A binder for this site on the DUF5615 family PIN-like protein from Rubrivirga has a mixed chemical problem to solve. The target presents a patch of helical leucines, bordered by acidic side chains and a loop with accessible backbone, so the binder has to cover a greasy surface while leaving nearby polar groups with partners or water. All structures and outcomes here come from computation, and none from experiment.

Target sequence: MRLLADENVSLLSILLLRDRGLDVVSVLETHPGLDDPDVIRLARRLGRALITFDSDIGERIFKDGDPPPPSVIYLRFIQSDAEETARVVLQLLALDGVRVGESYVTYRNGRVRHQPLPPSTAPE

Starting minibinder, 65 residues: GKRYFKITERVLRKFKRLYEVEMEVLSEEELPDGSILIYAKLRIRLPYGRIHEMYVKVEKERRRQ

A model of the two together, with the target as the first chain:
């Protein structure tokens, strides 16, 4: 499973995910300061599911038409425990929607919602 | 208002092996069960000379002390 973690995802949580054998690239480590359109473009270019706490990612994909990455994992909670964040990501990765790609997955208050990502209108 | 990320001592040790980290202990709090919470600031060296700072609350495991 190949992932891109947005800049606001704690390095501590990323360590725990990597410790479980996941291939996670951190925007904080590799491309600090990327804005939302460039983060979305990077995730798409690398073929990585994007993990984010930022609601603006969804707005750019669904409202503004930014070409989506293979999947988005939107975490809607306050990040305060690295183990909790990692556990939630692992739980979501077990869902078919994230595994088969092209899904926008939202986690909030123990509930999971899936939305199909729009088809890309841009080549590549 | 600093936001402290909760971690265990075990996770912190793993983190220190993978990253170049300086840790500044800010305070300690003894809990009623005798365990210790350490409040600290981490300074993590990232590529190209960047320093990332974060605040952590470290739960020490008290099994042997």
């Amino acid at each position: 499973m190949r992932l891109l973690a947005d800049e606001n995802v704690s390095l501590l949580s990323i360590l725990l995910l990597r410790d479980r054998g996941l291939d996670v690239v951190s925007v904080l480590e590799t491309h600090p300061g990327l804005d939302d359109p460039d983060v979305i473009r990077l995730a798409r270019r690398l073929g990585r599911a994007l993990i984010t706490f930022d609601s603006d990612i969804g707005e750019r994909i669904f409202k503004d038409g930014d070409p989506p990455p293979p999947s988005v994992i939107y975490l809607r909670f306050i990040q305060s425990d690295a183990e909790e964040t990692a556990r939630v990501v692992l739980q979501l990765l077990a869902l078919d929607g994230v595994r088969v790609g092209e899904s926008y997955v939202t986690y909030r208050n123990g509930r999971v919602r899936h939305q199909p990502l729009p088809p890309s209108t841009a080549p590549e | 208002g600093k936001r402290y990320f909760k971690i265990t001592e075990r996770v912190l040790r793993k983190f220190k092996r993978l990253y170049e980290v300086e840790m500044e202990v800010l305070s300690e709090e003894e809990l009623p069960d005798g365990s210790i919470l350490i409040y600290a600031k981490l300074r993590i060296r990232l590529p190209y000379g960047r320093i990332h700072e974060m605040y952590v609350k470290v739960e020490k495991e008290r099994r042997r002390q």

At the start, the binder's first strand pairs with the target loop at S80 and A82, its helix lies over target L11, L12, L15 and L16, and its third and fourth strands reach target L28 to P32. Swaps always name binder residues. Each candidate is compared with the parent sequence, the best design up to that point.

## Candidate 1: L18K

Binder L18, in the helix, rests against target L15. With lysine there, the candidate comes out ahead in the prediction and becomes the parent sequence. K18 still touches target L15, presumably through the hydrocarbon part of its side chain. Its charge may suit the partly acidic surroundings, but no new contact explains the gain.

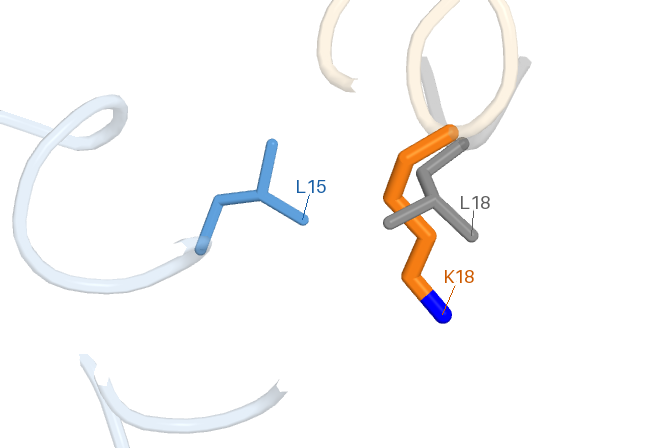
L18K beside target L15, with the old side chain in gray, the new one in orange and target residues in blue. Dashes in these pictures mark polar contacts in a single prediction; a bond that most other predictions lack is treated as absent in the text.

## Candidate 2: R3Q, I7F, P47R

Binder R3, in a loop, contacts target I78 and Q79 and hydrogen bonds to the Q79 backbone. I7, in the first strand, touches target L12, and P47, in the third, grazes target E29. The candidate ranks worse and is dropped. Q3 keeps the hydrogen bond but loses the packing, while F7 and R47 touch what their predecessors did. The lost packing or the bulk of F7 could be responsible.

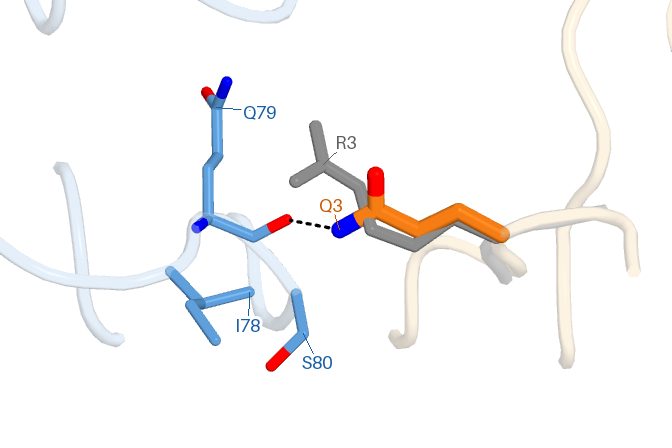
R3Q with target I78, Q79 and S80.

## Candidate 3: L46R

Binder L46, in the third strand, lies against target L28. The modelled interface deteriorates sharply with arginine, and leucine stays. The variant cannot be placed reliably on the target, so its contacts are unknown. A longer, more polar side chain may fit poorly at this nonpolar spot.

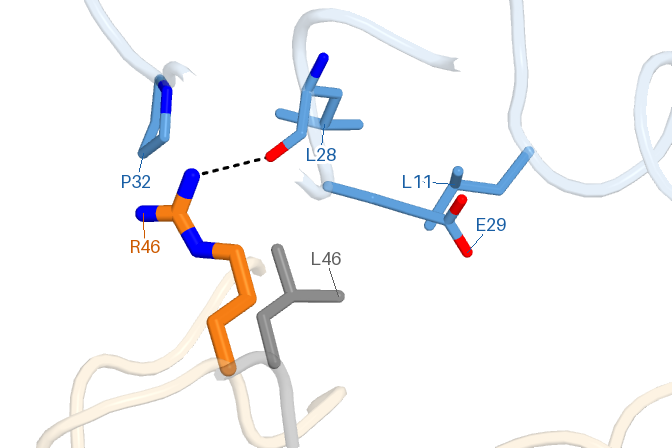
L46R with target L11, L28, E29 and P32.

## Candidate 4: I7Q, K14V, L46Y

Binder I7 and L46 touch target L12 and L28 respectively, and K14, in the helix, forms a salt bridge with target D19. This candidate falls far behind in the prediction and is discarded. Again there is no trustworthy model of the complex. Tyrosine shares arginine's extra size and polarity at position 46, but either of the other swaps could also contribute.

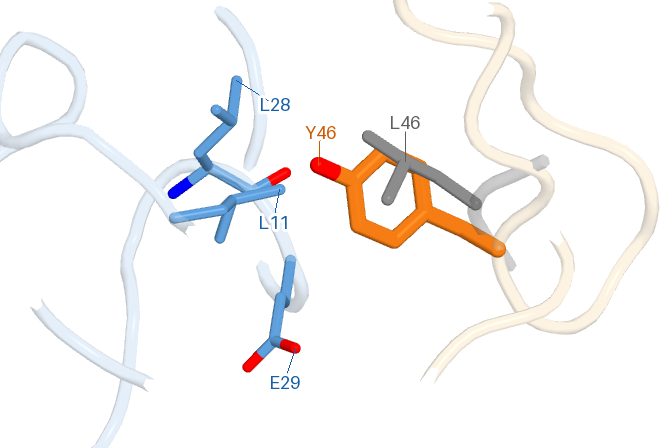
L46Y with target L11, L28 and E29.

## Candidate 5: K14V

Here the only swap is at binder K14, the salt-bridge partner of target D19. The result ranks worse, so lysine is retained. V14 touches target L15 instead, which apparently does not make up for the lost charge pair. The setback is smaller than in candidate 4, suggesting that the other swaps there added to the damage.

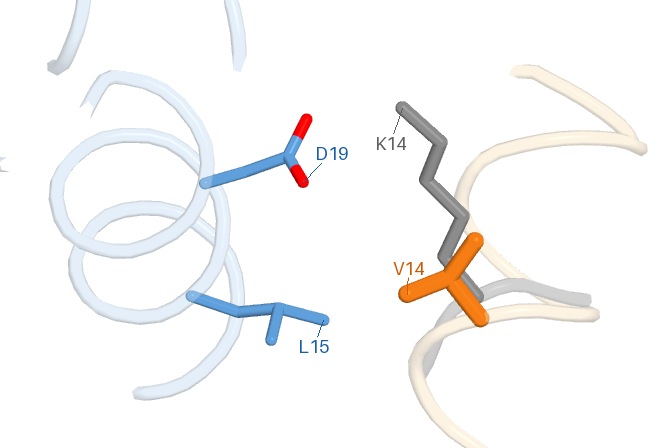
K14V with target L15 and D19.

## Candidate 6: F15L

Binder F15 extends from the helix across target L11, L12 and L15. With leucine, the modelled interface deteriorates, and the parent sequence stands. The smaller side chain reaches target L12 and L15 but misses L11. Binder V11, Y19 and I44 pick up contacts with the leucine patch, while Y19 loses a hydrogen bond to target R18. The neighbours seem to compensate only partly for the broad aromatic ring.

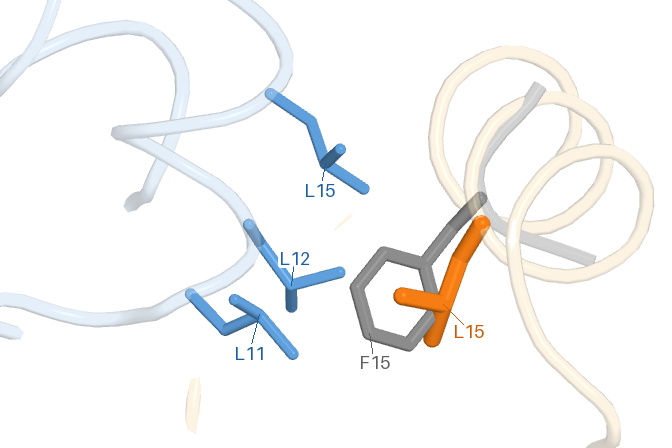
F15L with target L11, L12 and L15.

## Candidate 7: F5L

Binder F5, in the first strand, touches target S10 and Q79. Leucine here ranks far better, and the swap enters the parent sequence. L5 gives up target S10 but contacts L12 and the whole stretch from Q79 to A82. The smaller, branched side chain probably settles between the target's helix and loop more closely than a rigid ring can.

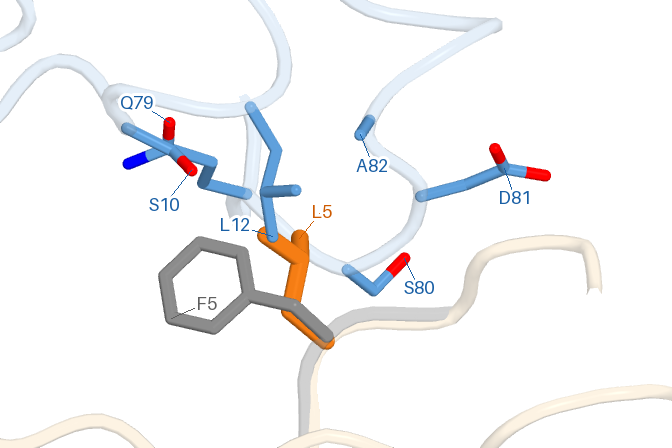
F5L with target S10, L12, Q79, S80, D81 and A82.

## Candidate 8: K6Y, I7H, R50M

Binder K6 pairs its backbone with target S80 and A82 and forms a salt bridge with D81. I7 touches target L12, and R50, in the fourth strand, contacts target P32 and hydrogen bonds to the L28 backbone. The candidate comes out far behind in the prediction and is not kept. Backbone pairing and packing survive, but Y6 cannot make the salt bridge, nor M50 the hydrogen bond. Those losses and a polar histidine against target L12 are all plausible causes.

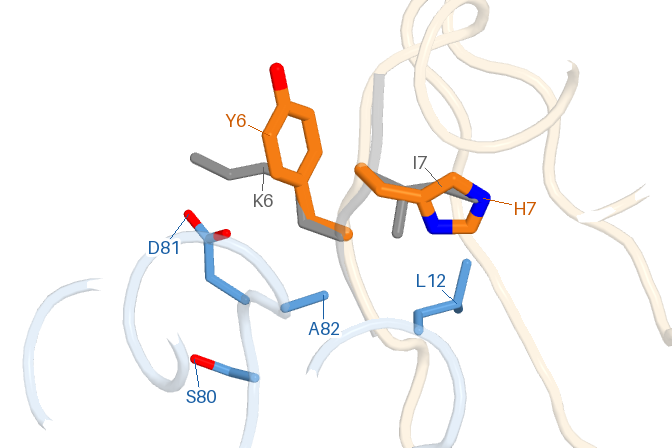
K6Y and I7H with target L12, S80, D81 and A82.

## Candidate 9: R3K, I7E, R10K

Binder R3 touches target I78, I7 meets target L12, and R10, in the helix, brushes target E83. The modelled interface deteriorates greatly, leaving the parent sequence unchanged. Neither new lysine holds a lasting contact. E7 still touches target L12 and hydrogen bonds to the A82 backbone, but brings a negative charge close to E83. Binder K6 loses its salt bridge and its pairing with target A82, and Y19 slips off target L11. Repulsion may be unsettling the strand, although the glutamate is not tested alone.

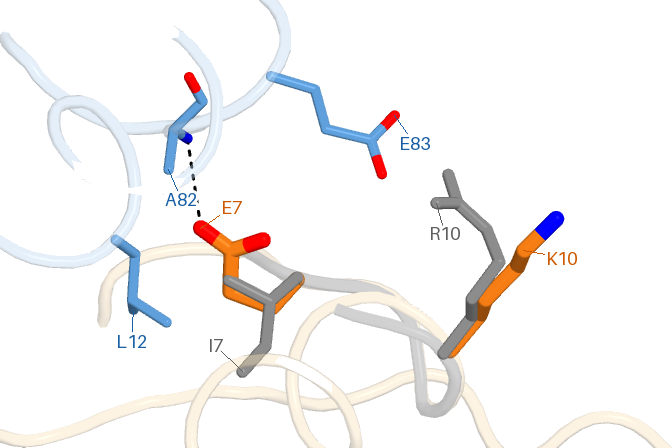
I7E and R10K with target L12, A82 and E83.

## Candidate 10: V11T

Binder V11, in the helix, contacts target L16 and E83. Threonine ranks about level with valine and is not adopted here. Similar in shape, it keeps the contact with target L16 and adds a hydrogen bond to E83. That bond may only repay the cost of taking a hydroxyl out of water.

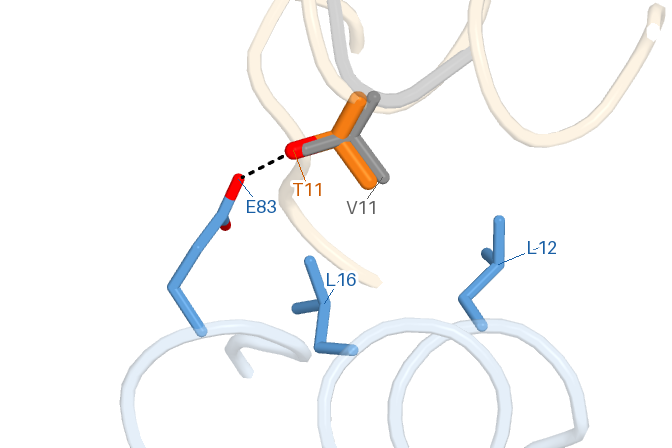
V11T with target L12, L16 and E83.

## Candidate 11: F15W, P47N, H52L

Binder F15 covers target L11, L12 and L15, P47 skims target E29, and H52, in the fourth strand, leans on target L28. The combination ranks far worse and is set aside. No dependable binding arrangement emerges. Tryptophan may be too large for the space phenylalanine fills, but its effect cannot be separated from the other swaps.

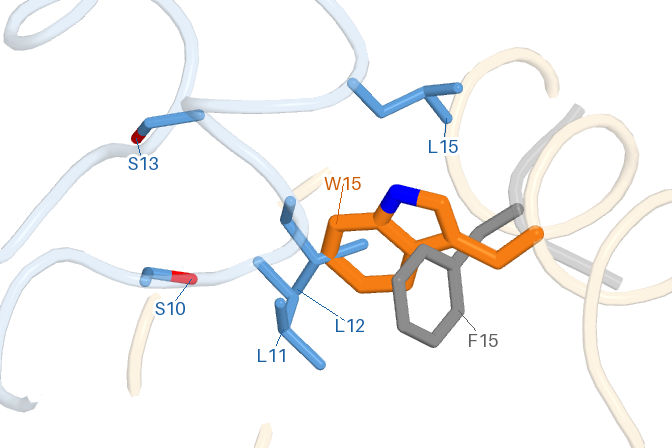
F15W laid onto the parent sequence's pose, with target S10, L11, L12, S13 and L15.

## Candidate 12: I7V, V11T, P47K

Binder I7 touches target L12, V11 touches target L16 and E83, and P47 just reaches target E29. The modelled interface improves, and all three swaps join the parent sequence. V7 contacts target A82 as well as L12, T11 hydrogen bonds to target E83, and K47 makes no lasting contact. Binder T8 gains packing and a backbone hydrogen bond with target E83, while Y19 and L46 let go of target L11 and L28 respectively. The shorter valine may let the strand sit closer. V11T was neutral alone, which points to the other swaps or the combination.

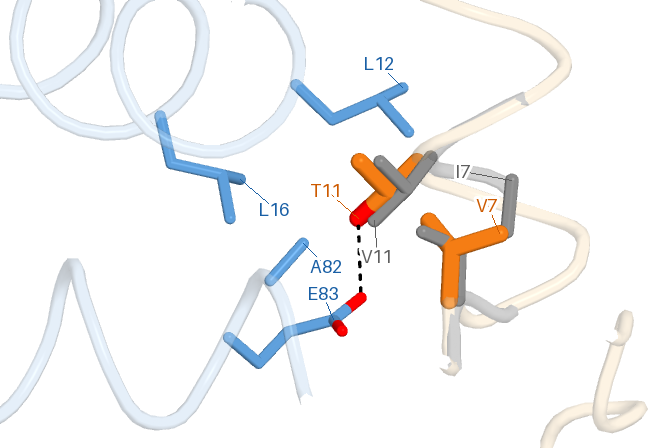
V11T and I7V with target L12, L16, A82 and E83.

## Candidate 13: R45H

Binder R45, in the third strand, has no persistent contact with the target. The ranking is essentially unchanged by histidine, and arginine stays. H45 does not engage the target either, which probably explains the indifference.

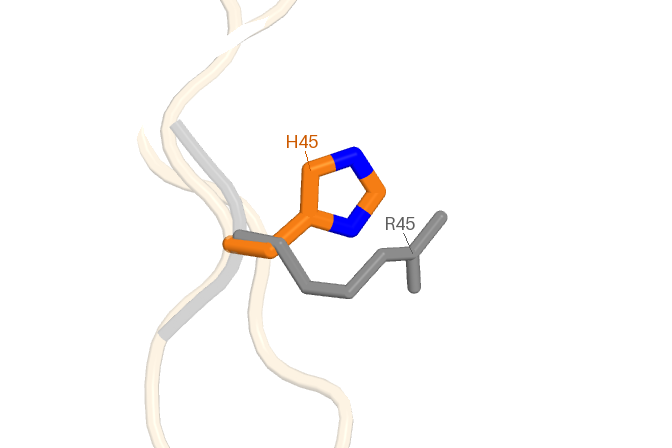
R45H, with no target residue close enough to be drawn.

## Candidate 14: E53I

Binder E53, in the fourth strand, sits clear of the target. The candidate comes out level in the prediction and is not carried forward. I53 also makes no contact, so its hydrophobic surface has nothing on the target to cover. Binder V7 loses touch with target A82 at no evident cost.

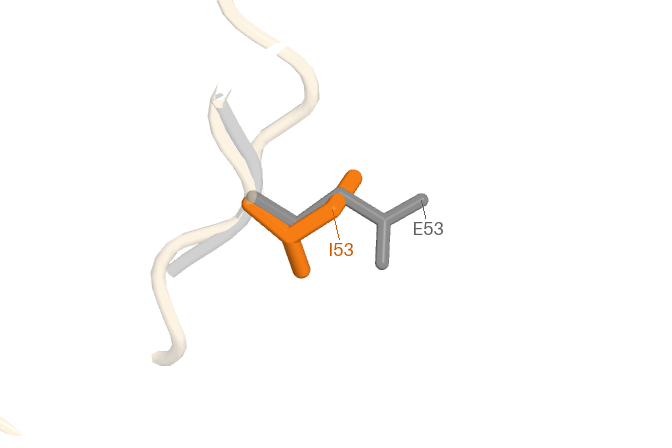
E53I, with no target residue near enough to appear.

## Candidate 15: R10E, E20D, Y48T

In the current parent sequence, helix residue R10 and loop residues E20 and Y48 all lack stable target contacts. The modelled interface holds steady after the swaps, and none is kept. E10 and D20 remain unengaged, while T48 touches target P32. Binder L46 regains target L28, and R50 loses a hydrogen bond to the target E29 backbone. These peripheral changes may cancel or simply matter little.

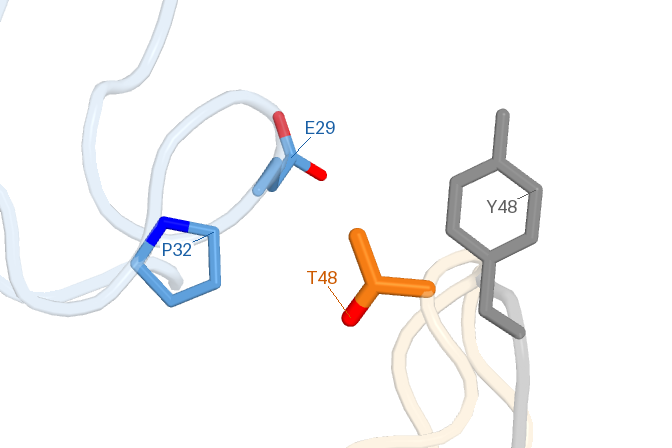
Y48T with target E29 and P32.

## Candidate 16: K6N, K18P, Y19I

Binder K6 provides backbone pairing and the salt bridge to target D81, K18 touches target L15, and Y19, just past the helix, hydrogen bonds to target R18 and E29. The candidate ranks far worse, so the parent sequence is retained. N6 keeps the pairing without the salt bridge, and P18 and I19 both lose hold of the target. Binder F15 also comes away from target L11 and L12, and V7 from A82. Proline may distort the helix end, though the lost polar contacts could matter as much.

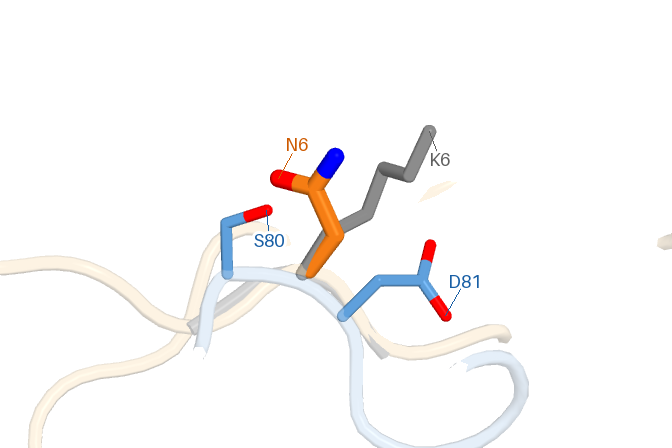
K6N with target S80 and D81.

## The resulting design

The best design overall is candidate 12, which carries F5L, I7V, V11T, L18K and P47K. It ranks far better than the start, and its interface is predicted with confidence.

Final sequence: GKRYLKVTERTLRKFKRKYEVEMEVLSEEELPDGSILIYAKLRIRLKYGRIHEMYVKVEKERRRQ

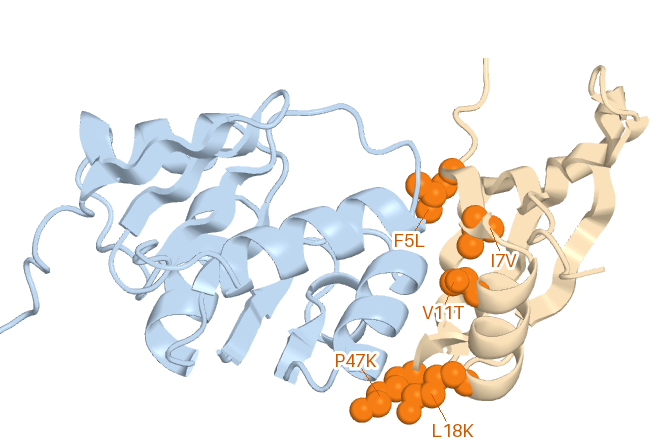
The final complex, with the target in pale blue, the binder in pale orange and side chains that differ from the start as orange spheres.

## What this target wants

The predictions favor a first strand paired with target S80 and A82, and nonpolar side chains sized to the leucine patch. The clearest preferences are leucine over phenylalanine at binder position 5, beside the target loop, and phenylalanine over leucine at position 15, across target L11, L12 and L15. A small nonpolar residue appears to suit position 7, although every swap there came with others. Binder I44, H52 and M54 complete the cover of target L11, L28 and L12 respectively.

Around the rim, the predictions favor lysine at binder position 14 for target D19, and at position 18 for less clear reasons. Combined swaps also support keeping K6 for target D81, Y19 for target R18 and E29, and R50 for the backbone at target L28 and E29. Binder T8 and T11 hydrogen bond to target E83, though valine does about as well at 11. Positions 45 and 53 tolerate the swaps tried.

The clearest thing to avoid is arginine at binder position 46. Tyrosine there, tryptophan at 15, proline at 18 and an acid at 7 near target E83 are also suspect, but each appears only alongside other swaps in a candidate predicted to be far worse.